Reshaping a minibinder for a sulfatase-modifying factor-like domain

The surface this binder covers is mostly loops, with exposed aromatic rings, a proline-rich stretch, several acidic side chains and an isoleucine. It belongs to a sulfatase-modifying factor enzyme-like domain-containing protein.

Target sequence: MALLPGGTFLMGTEDADGFPADGEGPVREVTVAAFRIDVHAVTNERFARFVRETGHVTEAERFGWSYVFAGFLPAALRRGAPRPEGTPWWCGVEGASWRAPEGPGSEVGERSRHPVVHVSWNDAVAYCRWAGARLPTEAEWEYAARGGLVGRRYPWGDELTPGGVHRCNIWQGRFPVKNTAEDGYRGTAPVDAFEPNGFGLYNVAGNVWEWCADWWSTDHADRPRADPGGPATGIAKVMRGGSYLCHQSYCNRYRVAARTSNTPDSSTGNLGFRTVRDT

The starting minibinder, 91 residues long: MKTVQIGDYKVIIKLRPLDDKSTEKNKWYDADVEIIRPDGKRYKFKIFVNAKVIEGGRIDRFKFLVIDPFSEFAKLVPTINKVFEILKQEI

The predicted pose of the binder on its target:
Amino acid sequence: MALLPGGTFLMGTEDADGFPADGEGPVREVTVAAFRIDVHAVTNERFARFVRETGHVTEAERFGWSYVFAGFLPAALRRGAPRPEGTPWWCGVEGASWRAPEGPGSEVGERSRHPVVHVSWNDAVAYCRWAGARLPTEAEWEYAARGGLVGRRYPWGDELTPGGVHRCNIWQGRFPVKNTAEDGYRGTAPVDAFEPNGFGLYNVAGNVWEWCADWWSTDHADRPRADPGGPATGIAKVMRGGSYLCHQSYCNRYRVAARTSNTPDSSTGNLGFRTVRDT
Amino acid sequence: MKTVQIGDYKVIIKLRPLDDKSTEKNKWYDADVEIIRPDGKRYKFKIFVNAKVIEGGRIDRFKFLVIDPFSEFAKLVPTINKVFEILKQEI
Repeated sequence: MALLPGGTFLMGTEDADGFPADGEGPVREVTVAAFRIDVHAVTNERFARFVRETGHVTEAERFGWSYVFAGFLPAALRRGAPRPEGTPWWCGVEGASWRAPEGPGSEVGERSRHPVVHVSWNDAVAYCRWAGARLPTEAEWEYAARGGLVGRRYPWGDELTPGGVHRCNIWQGRFPVKNTAEDGYRGTAPVDAFEPNGFGLYNVAGNVWEWCADWWSTDHADRPRADPGGPATGIAKVMRGGSYLCHQSYCNRYRVAARTSNTPDSSTGNLGFRTVRDT
Repeated sequence: MKTVQIGDYKVIIKLRPLDDKSTEKNKWYDADVEIIRPDGKRYKFKIFVNAKVIEGGRIDRFKFLVIDPFSEFAKLVPTINKVFEILKQEI
């Protein structure tokens, strides 16, 4: 874990290329207290220890299915799978779980140091309780991800590929049909791939979406500016960072201020988490 | 199709089984929902529904995904939770 001093930072964005309907703005001063944060997302290896020691059964395992990216599936499975309207590249796949990310027959043996996926917000909270940790607030996450930079588009600056160098795991090519994998990955990457940000954090942009503690809201006007925790109630929890599926054409959400949400019992093959601790 | 009053709101729910996507262990539905305020303003959205079936044909749990939530959605959370309860009863 890295020890972060906290303080006041500029949260959010009014970038013309952003998504105002997602509540990325306004730019606002926010203060967070000092905290410790994981420099890596929680790995399959670490999650396996949690499962072994506690007997935890994930929500994906209890339902018996999870969302798998259609491009990882044979055509027959894609045609028969339930798919949410608006995001048809997600297929509900029976037998998909954190142990079998593409469904039956897949495994994580060569992915021990990859982020755990197919974990719900509730699974992440259960892990945190076992580890003596918690999920970051959205403000803590963005503070950490910005890495000491002010008003920059990405954790490292304003250029996506500075000097022609890929800095994060996202989609290249034509989403969702062809991933040219110019950054080296079509799915998840190891948690220590690419250079870290100014606070020593890895893959806060791209690779996997990361759960935050907050309920989702797009209205920030009446929220506290010191240690904000989001609204008291909601339907969905905040997710940050983007994933290996993100592409400018539909999901320019690997920018540091970008945000989205999912229900706390949902899981997908591109969604994991990292933890924090109070000082 | 079901019409109910939830507080001040008139709520219309149309539930459709997705038999071609369902298995013995997992049943899938689309629900079309309309919430109508006393002033006549309307909110239309869909809910993608999964019901986990266990031995004996009993439903063990539900998962609900609201499609394309709108900006006032946070104010309607209690009403939407009641819609989820109604869907559980209809299924």

The binder's strands lie against target F63, W65 and P82 through E85, while its helix covers target I235. All structures here are computed, so read every effect on binding as a prediction, not a measurement.

Each mutant is compared with the parent, meaning the best design so far. Residues belong to the binder unless marked as the target's.

Mutant 1 changes D to S at position 20, K to M at 21, K to R at 52 and K to A at 63. D20 grazes target G80, and the lysines hydrogen-bond to the target backbone at R79, F63 and D265, respectively. Is this a better binder?

Result: No, predicted binding is far worse. R52 keeps its hydrogen bond, but the side chains of M21 and A63 cannot donate one, which may contribute.

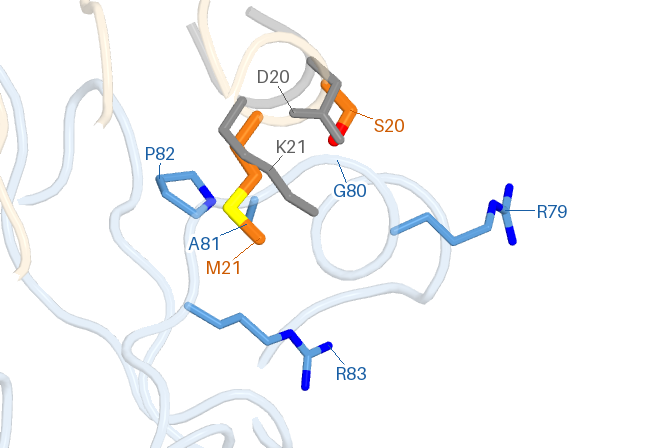
K to M at 21 and D to S at 20 near target R79 through R83, with old side chains gray, new ones orange and target residues blue. Throughout, dashed lines are the polar contacts of just the one model drawn; the text counts only contacts that most of the models share.

Mutant 2 changes K to Y at position 21, F to W at 62, F to A at 64 and N to T at 81. K21 contacts target R79 and P82, while the others only skim the target. Would ordering this mean sacrificing binding?

Result: Yes, modeled binding suffers badly. Y21 lies on target G80 through P82 without bonding to target R79, the binder shifts, and T23 loses target E94. Removing the F64 ring might also unsettle the fold.

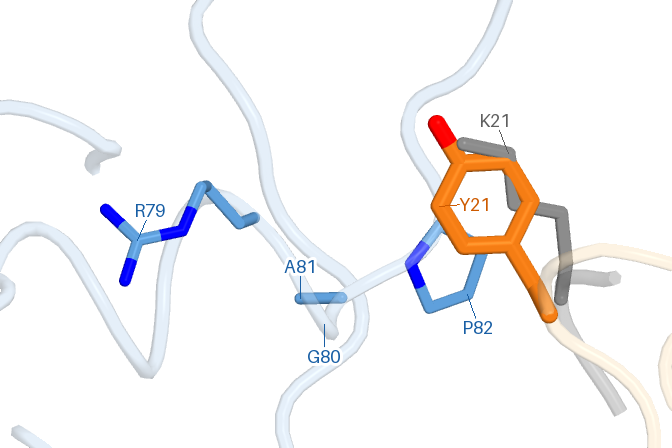
K to Y at 21 beside target R79 through P82.

Mutant 3 changes F to H at position 48 and A to M at 74. F48, on a strand, rests against target P82, R83 and P84, while loop residue A74 has no lasting contact. Does the modeled complex tighten or loosen?

Result: It loosens greatly. The binder has no reliable placement, so contacts cannot tell us why.

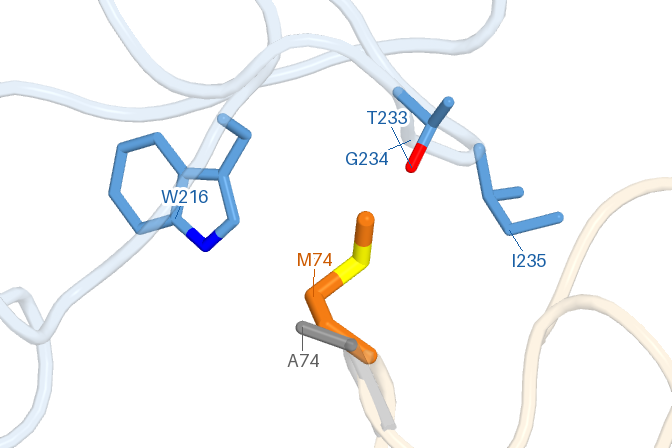
A to M at 74, overlaid on the parent's pose near target W216 and I235.

Mutant 4 changes T to I at position 3, K to R at 52, F to Q at 73 and L to Y at 76. K52 touches target F63 and F73 touches target I235, while T3 and L76 lack steady partners. Would you agree that it binds better?

Result: Disagree; it is predicted to bind far worse. The binder moves, with Q73 on target M239 and Y76 against target W65 and Y67. These gains apparently cannot repay lost hydrogen bonds to target F63 and W65.

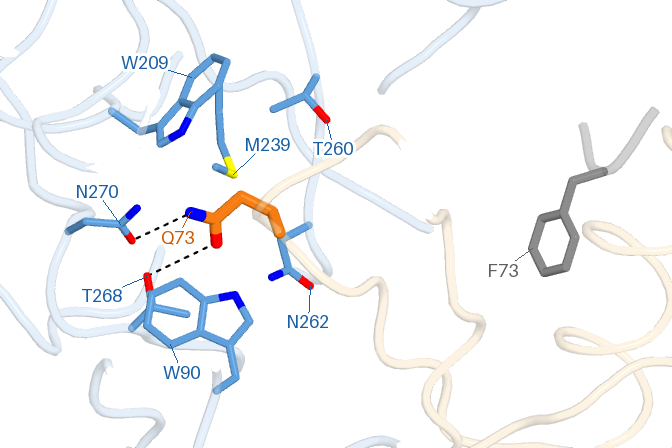
F to Q at 73 near target M239 and N262, with the parent overlaid on the new pose.

Mutant 5 changes F to H at position 48 and F to I at 73. The former ring covers target P82 through P84, the latter target I235. Does replacing them hurt?

Result: Yes, predicted binding falls sharply. Neither new residue holds a steady contact, so lost nonpolar packing is a plausible cause in this parent.

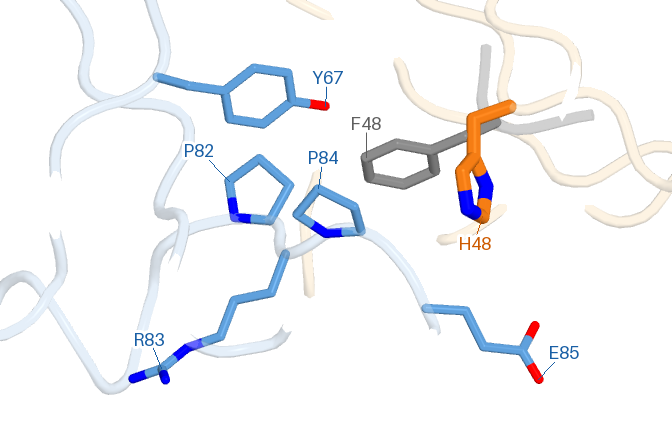
F to H at 48 beside target Y67 and P82 through E85.

Mutant 6 changes F to H at position 48, over the target's prolines, and F to Y at 62, which brushes target F63 and D265. Is the modeled complex tighter or looser?

Result: Much looser. Y62 remains peripheral, H48 hardly reaches target R83 and P84, and L65 loses target P84. The hold on this loop seems to weaken with nothing to compensate.

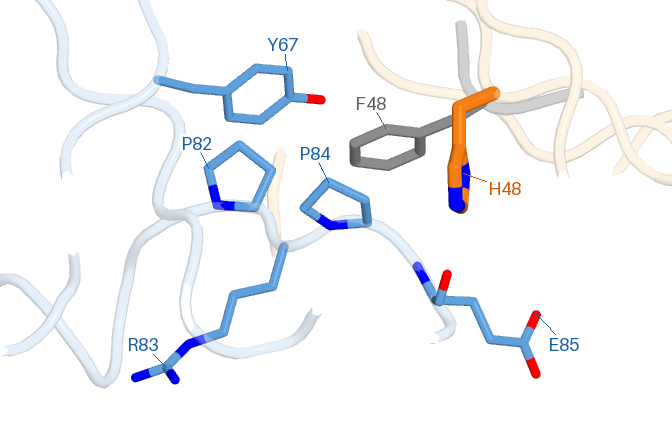
F to H at 48 near target P82, R83 and P84.

Mutant 7 changes N to A at position 26, F to A at 48, F to Y at 64 and I to T at 80. N26 hydrogen-bonds to target E94, F48 covers the target's prolines, F64 grazes target T263 and I80 meets target I235. Is this an improvement?

Result: No, computed binding is far worse, with no dependable arrangement of the complex. Trimming several interface side chains together probably removes too much support.

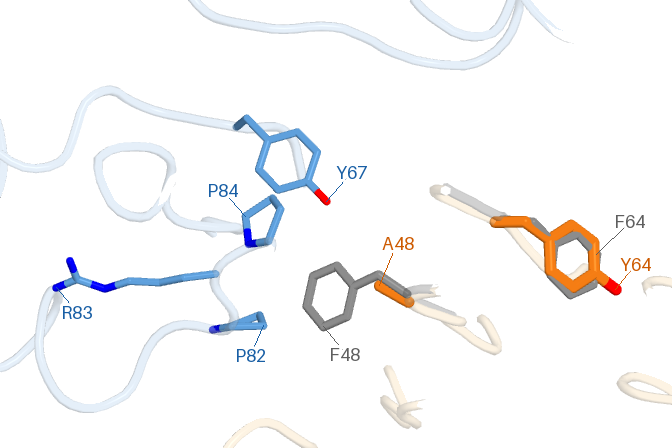
F to A at 48 and F to Y at 64, overlaid on the parent's pose with target Y67 and P82 through P84.

Mutant 8 changes N to Q at position 26, R to Y at 61, F to L at 62 and I to R at 67. N26 bonds to target E94, R61 sits near the likewise positive target R62, F62 is peripheral and I67 touches target E85. Before ordering it, should we expect a penalty?

Result: Yes, a large predicted one. Y61 replaces the charge repulsion with a hydrogen bond, but Q26 leaves target E94 for the backbone of target F63, where K52 loses its bond. The disruption may outweigh the local repair.

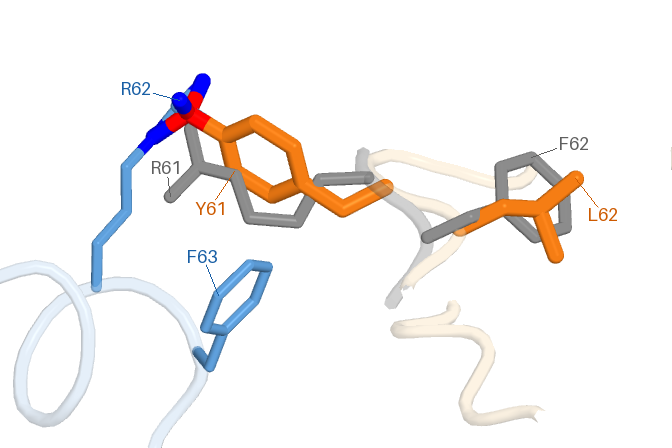
R to Y at 61 and F to L at 62 beside target R62 and F63.

Mutant 9 changes F to I at position 62, at the interface's fringe, and F to A at 84, a helix residue resting on target I235. Does the model show tightening or loosening?

Result: The complex loosens. A84 no longer reaches target I235, and K52 loses its hydrogen bond to target F63. Either missing ring could be responsible.

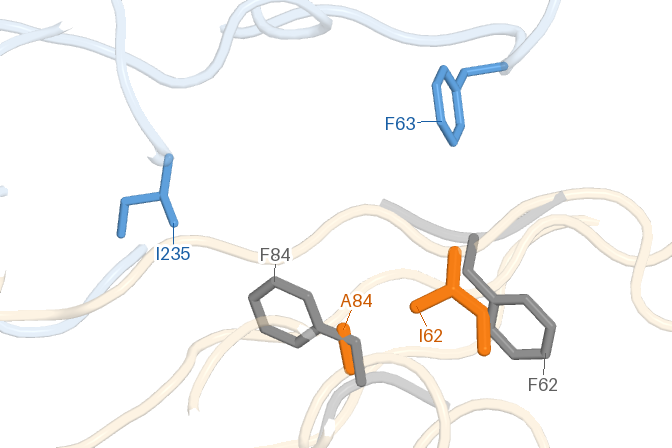
F to I at 62 and F to A at 84 with target F63 and I235.

Mutant 10 changes S to N at position 71 and A to M at 74. Both are small loop residues without a steady target contact. Would you call this a better binder?

Result: Yes, it is predicted to bind better and becomes the parent. N71 hydrogen-bonds to target D22, W216 and the backbone of target A21, while M74 settles against target W216 and I235. An amide that both donates and accepts hydrogen bonds, paired with a flexible nonpolar chain, likely extends the interface.

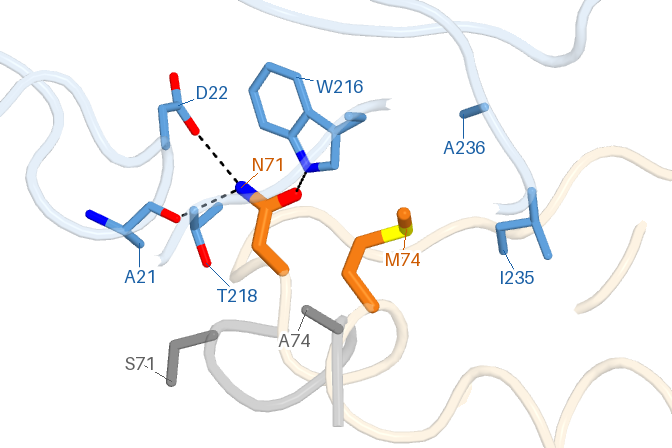
S to N at 71 and A to M at 74 near target D22, W216 and I235, with the previous parent overlaid on the new pose.

Mutant 11 changes L to Y at position 65, N to E at 71, F to L at 73 and V to I at 77. L65 touches target P84, N71 holds its new hydrogen bonds, and F73 rests on target I235, which V77 now only grazes. Does binding suffer?

Result: Yes, it is predicted to weaken. I77 gains packing, but Y65 and L73 lose it, and E71 bonds to target S217 and T218 instead. Glutamate is plausibly a poor partner for the acidic target D22.

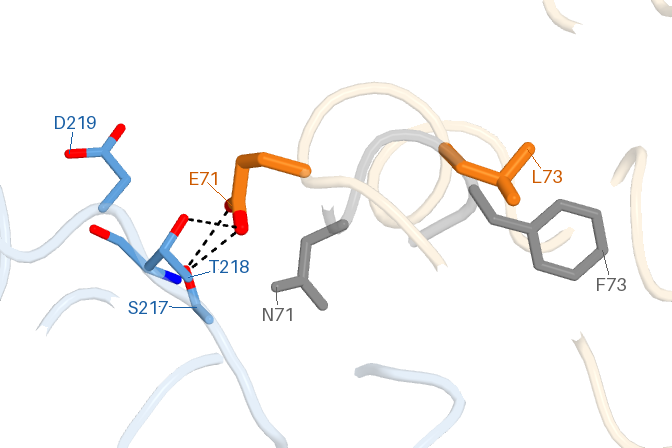
N to E at 71 and F to L at 73 near target S217 through D219, with the parent overlaid on the new pose.

Mutant 12 changes N to K at position 26, F to V at 48, F to L at 64 and L to Y at 65. N26 bonds to target E94, F48 and L65 share target P84, and F64 skims target T263. Does the computed complex tighten or loosen?

Result: It loosens greatly, and no trustworthy binding position emerges. Reshaping the strands may spoil their fit, but there are no contacts to check.

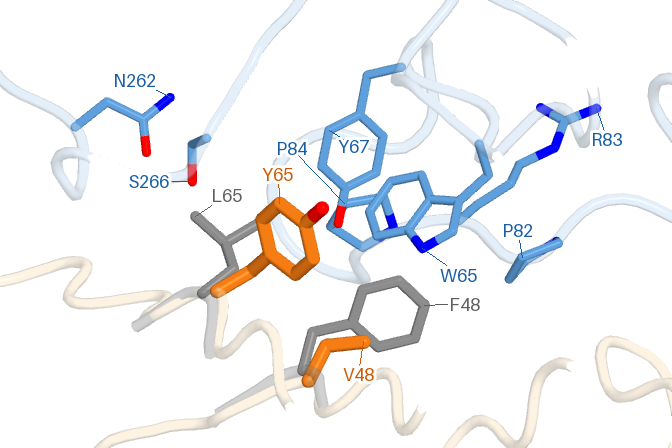
L to Y at 65 and F to V at 48, overlaid on the parent's pose near target Y67 and P84.

Mutant 13 changes F to H at position 48, K to R at 52, N to S at 71 and M to S at 74. F48 touches target Y67 and P82 through P84, K52 holds target F63, and N71 and M74 share target W216. Does it beat the parent?

Result: No, predicted binding is far worse. R52 preserves its contacts, but H48 and both serines scarcely reach the target. Serine is probably too short to hold the patch around target W216.

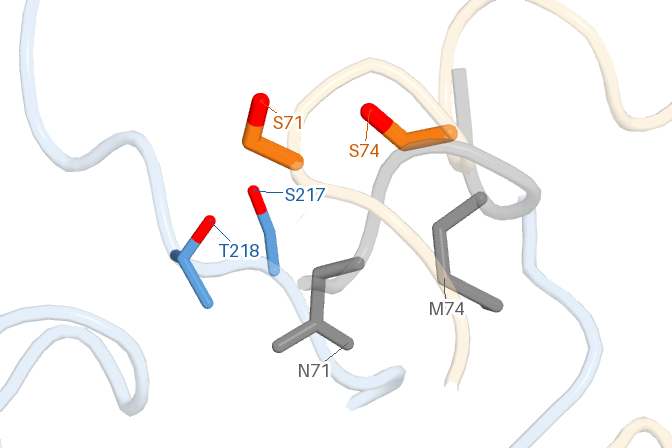
N to S at 71 and M to S at 74 near target S217 and T218, with the parent overlaid on the new pose.

Mutant 14 changes F to P at position 48, over the target's prolines, and M to K at 74, against target W216 and I235. Would ordering this pair cost us binding?

Result: Yes, heavily in the model, which finds no convincing placement. Proline tends to disrupt strands, and lysine brings charge to a nonpolar patch, so either could be at fault.

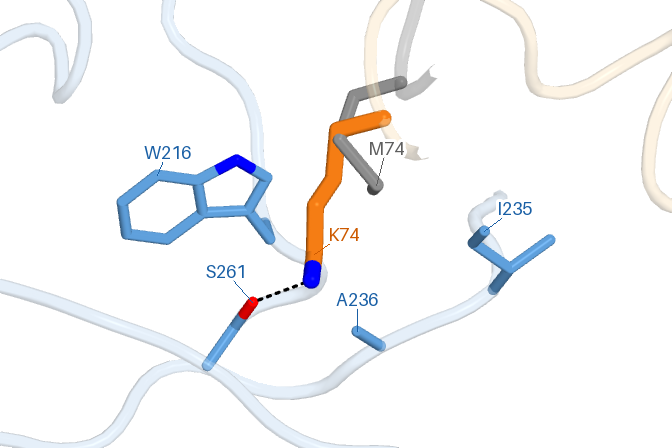
M to K at 74 near target W216, I235 and A236.

Mutant 15 changes F to H at position 48, F to Y at 62, K to F at 63 and F to I at 73. F48 covers the target's prolines, F62 is peripheral and F73 touches target I235. K63 lies along target F63 and W65 and bonds to the backbone of target D265. Is the modeled complex tighter or looser?

Result: Tighter, and this becomes the parent. The binder's new F63 nestles against target F63, W65, Y67, D265 and S266. H48 holds target R83 and P84, Y62 stays peripheral and I73 has no steady contact. Aromatic packing at 63 is the likeliest gain, since the other substitutions appeared in weaker mutants, but it is never tested alone and the parent has since changed.

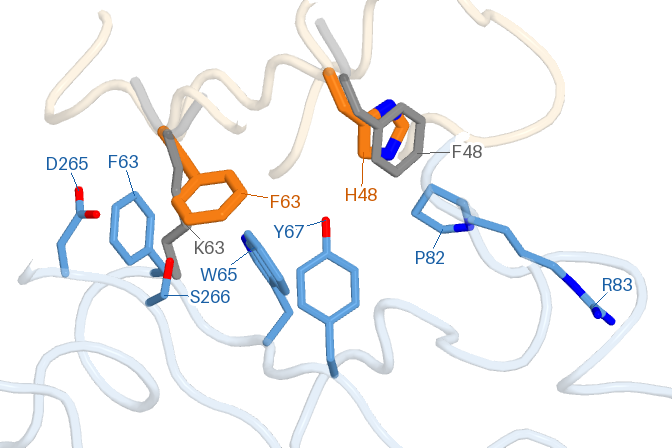
K to F at 63 and F to H at 48 with target F63, W65, Y67 and R83.

Mutant 16 changes K to Y at position 21 and K to E at 46. K21 bonds to the backbone of target R79, and K46 forms a salt bridge with target E85. Would you agree that it binds better?

Result: Disagree; predicted binding is far worse, and the binder's position is uncertain. Reversing the charge at 46 probably repels target E85, though Y21 may contribute too.

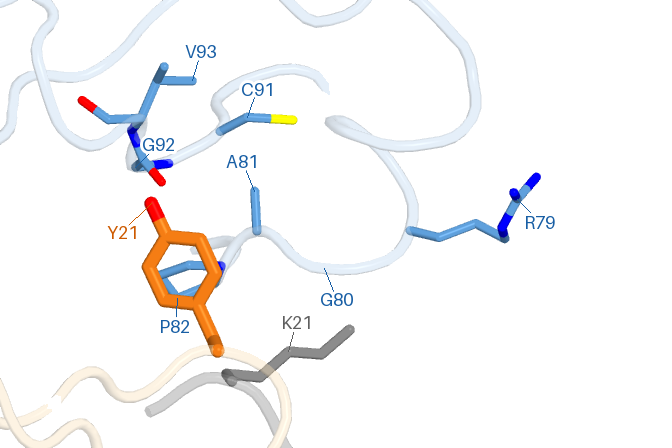
K to Y at 21, overlaid on the parent's pose near target R79 through P82.

Mutant 17 changes N to H at position 26, H to Q at 48, K to R at 52 and M to S at 74. The old residues' partners include target E94, P84, F63 and I235, respectively. Does this set hurt binding?

Result: Yes, expected binding drops steeply. Losing the ring at 48 and the nonpolar reach at 74 may matter, but without a reliable complex the cause stays open.

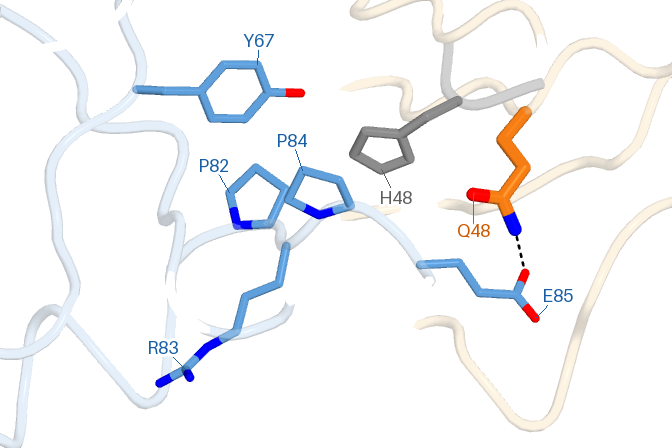
H to Q at 48 beside target Y67 and P82 through E85.

The best design by prediction is mutant 15, which carries N71 and M74 forward and adds H48, Y62, F63 and I73: MKTVQIGDYKVIIKLRPLDDKSTEKNKWYDADVEIIRPDGKRYKFKIHVNAKVIEGGRIDRYFFLVIDPFNEIMKLVPTINKVFEILKQEI

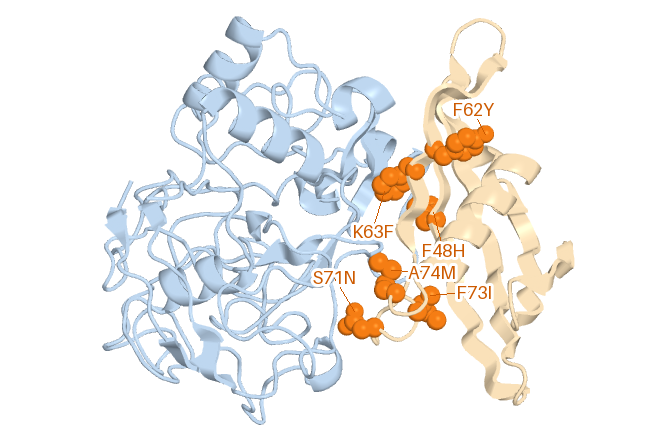
The final complex, with the target pale blue, the binder pale orange and side chains that differ from the start as orange spheres.

The predictions favor a binder with an aromatic ring at 63 against target F63, W65 and Y67, an asparagine at 71 bonding to target A21, D22 and W216, and nonpolar cover for target I235 from M74, V77, I80 and F84. Over target P84 they favor leucine at 65 and a ring at 48, although histidine there succeeds only in the design that also has the binder's F63.

The favored designs also keep their polar anchors: K21 to the backbone of target R79, T23 and N26 to target E94, K46 to target E85, N50 to target W65 and K52 to the backbone of target F63. Because substitutions always come in groups, each preference is an inference. Within that limit, the predictions argue against acidic residues facing target D22 or E85, serine or lysine at 74, proline at 48, and trimming the side chains that cover the target's nonpolar patches.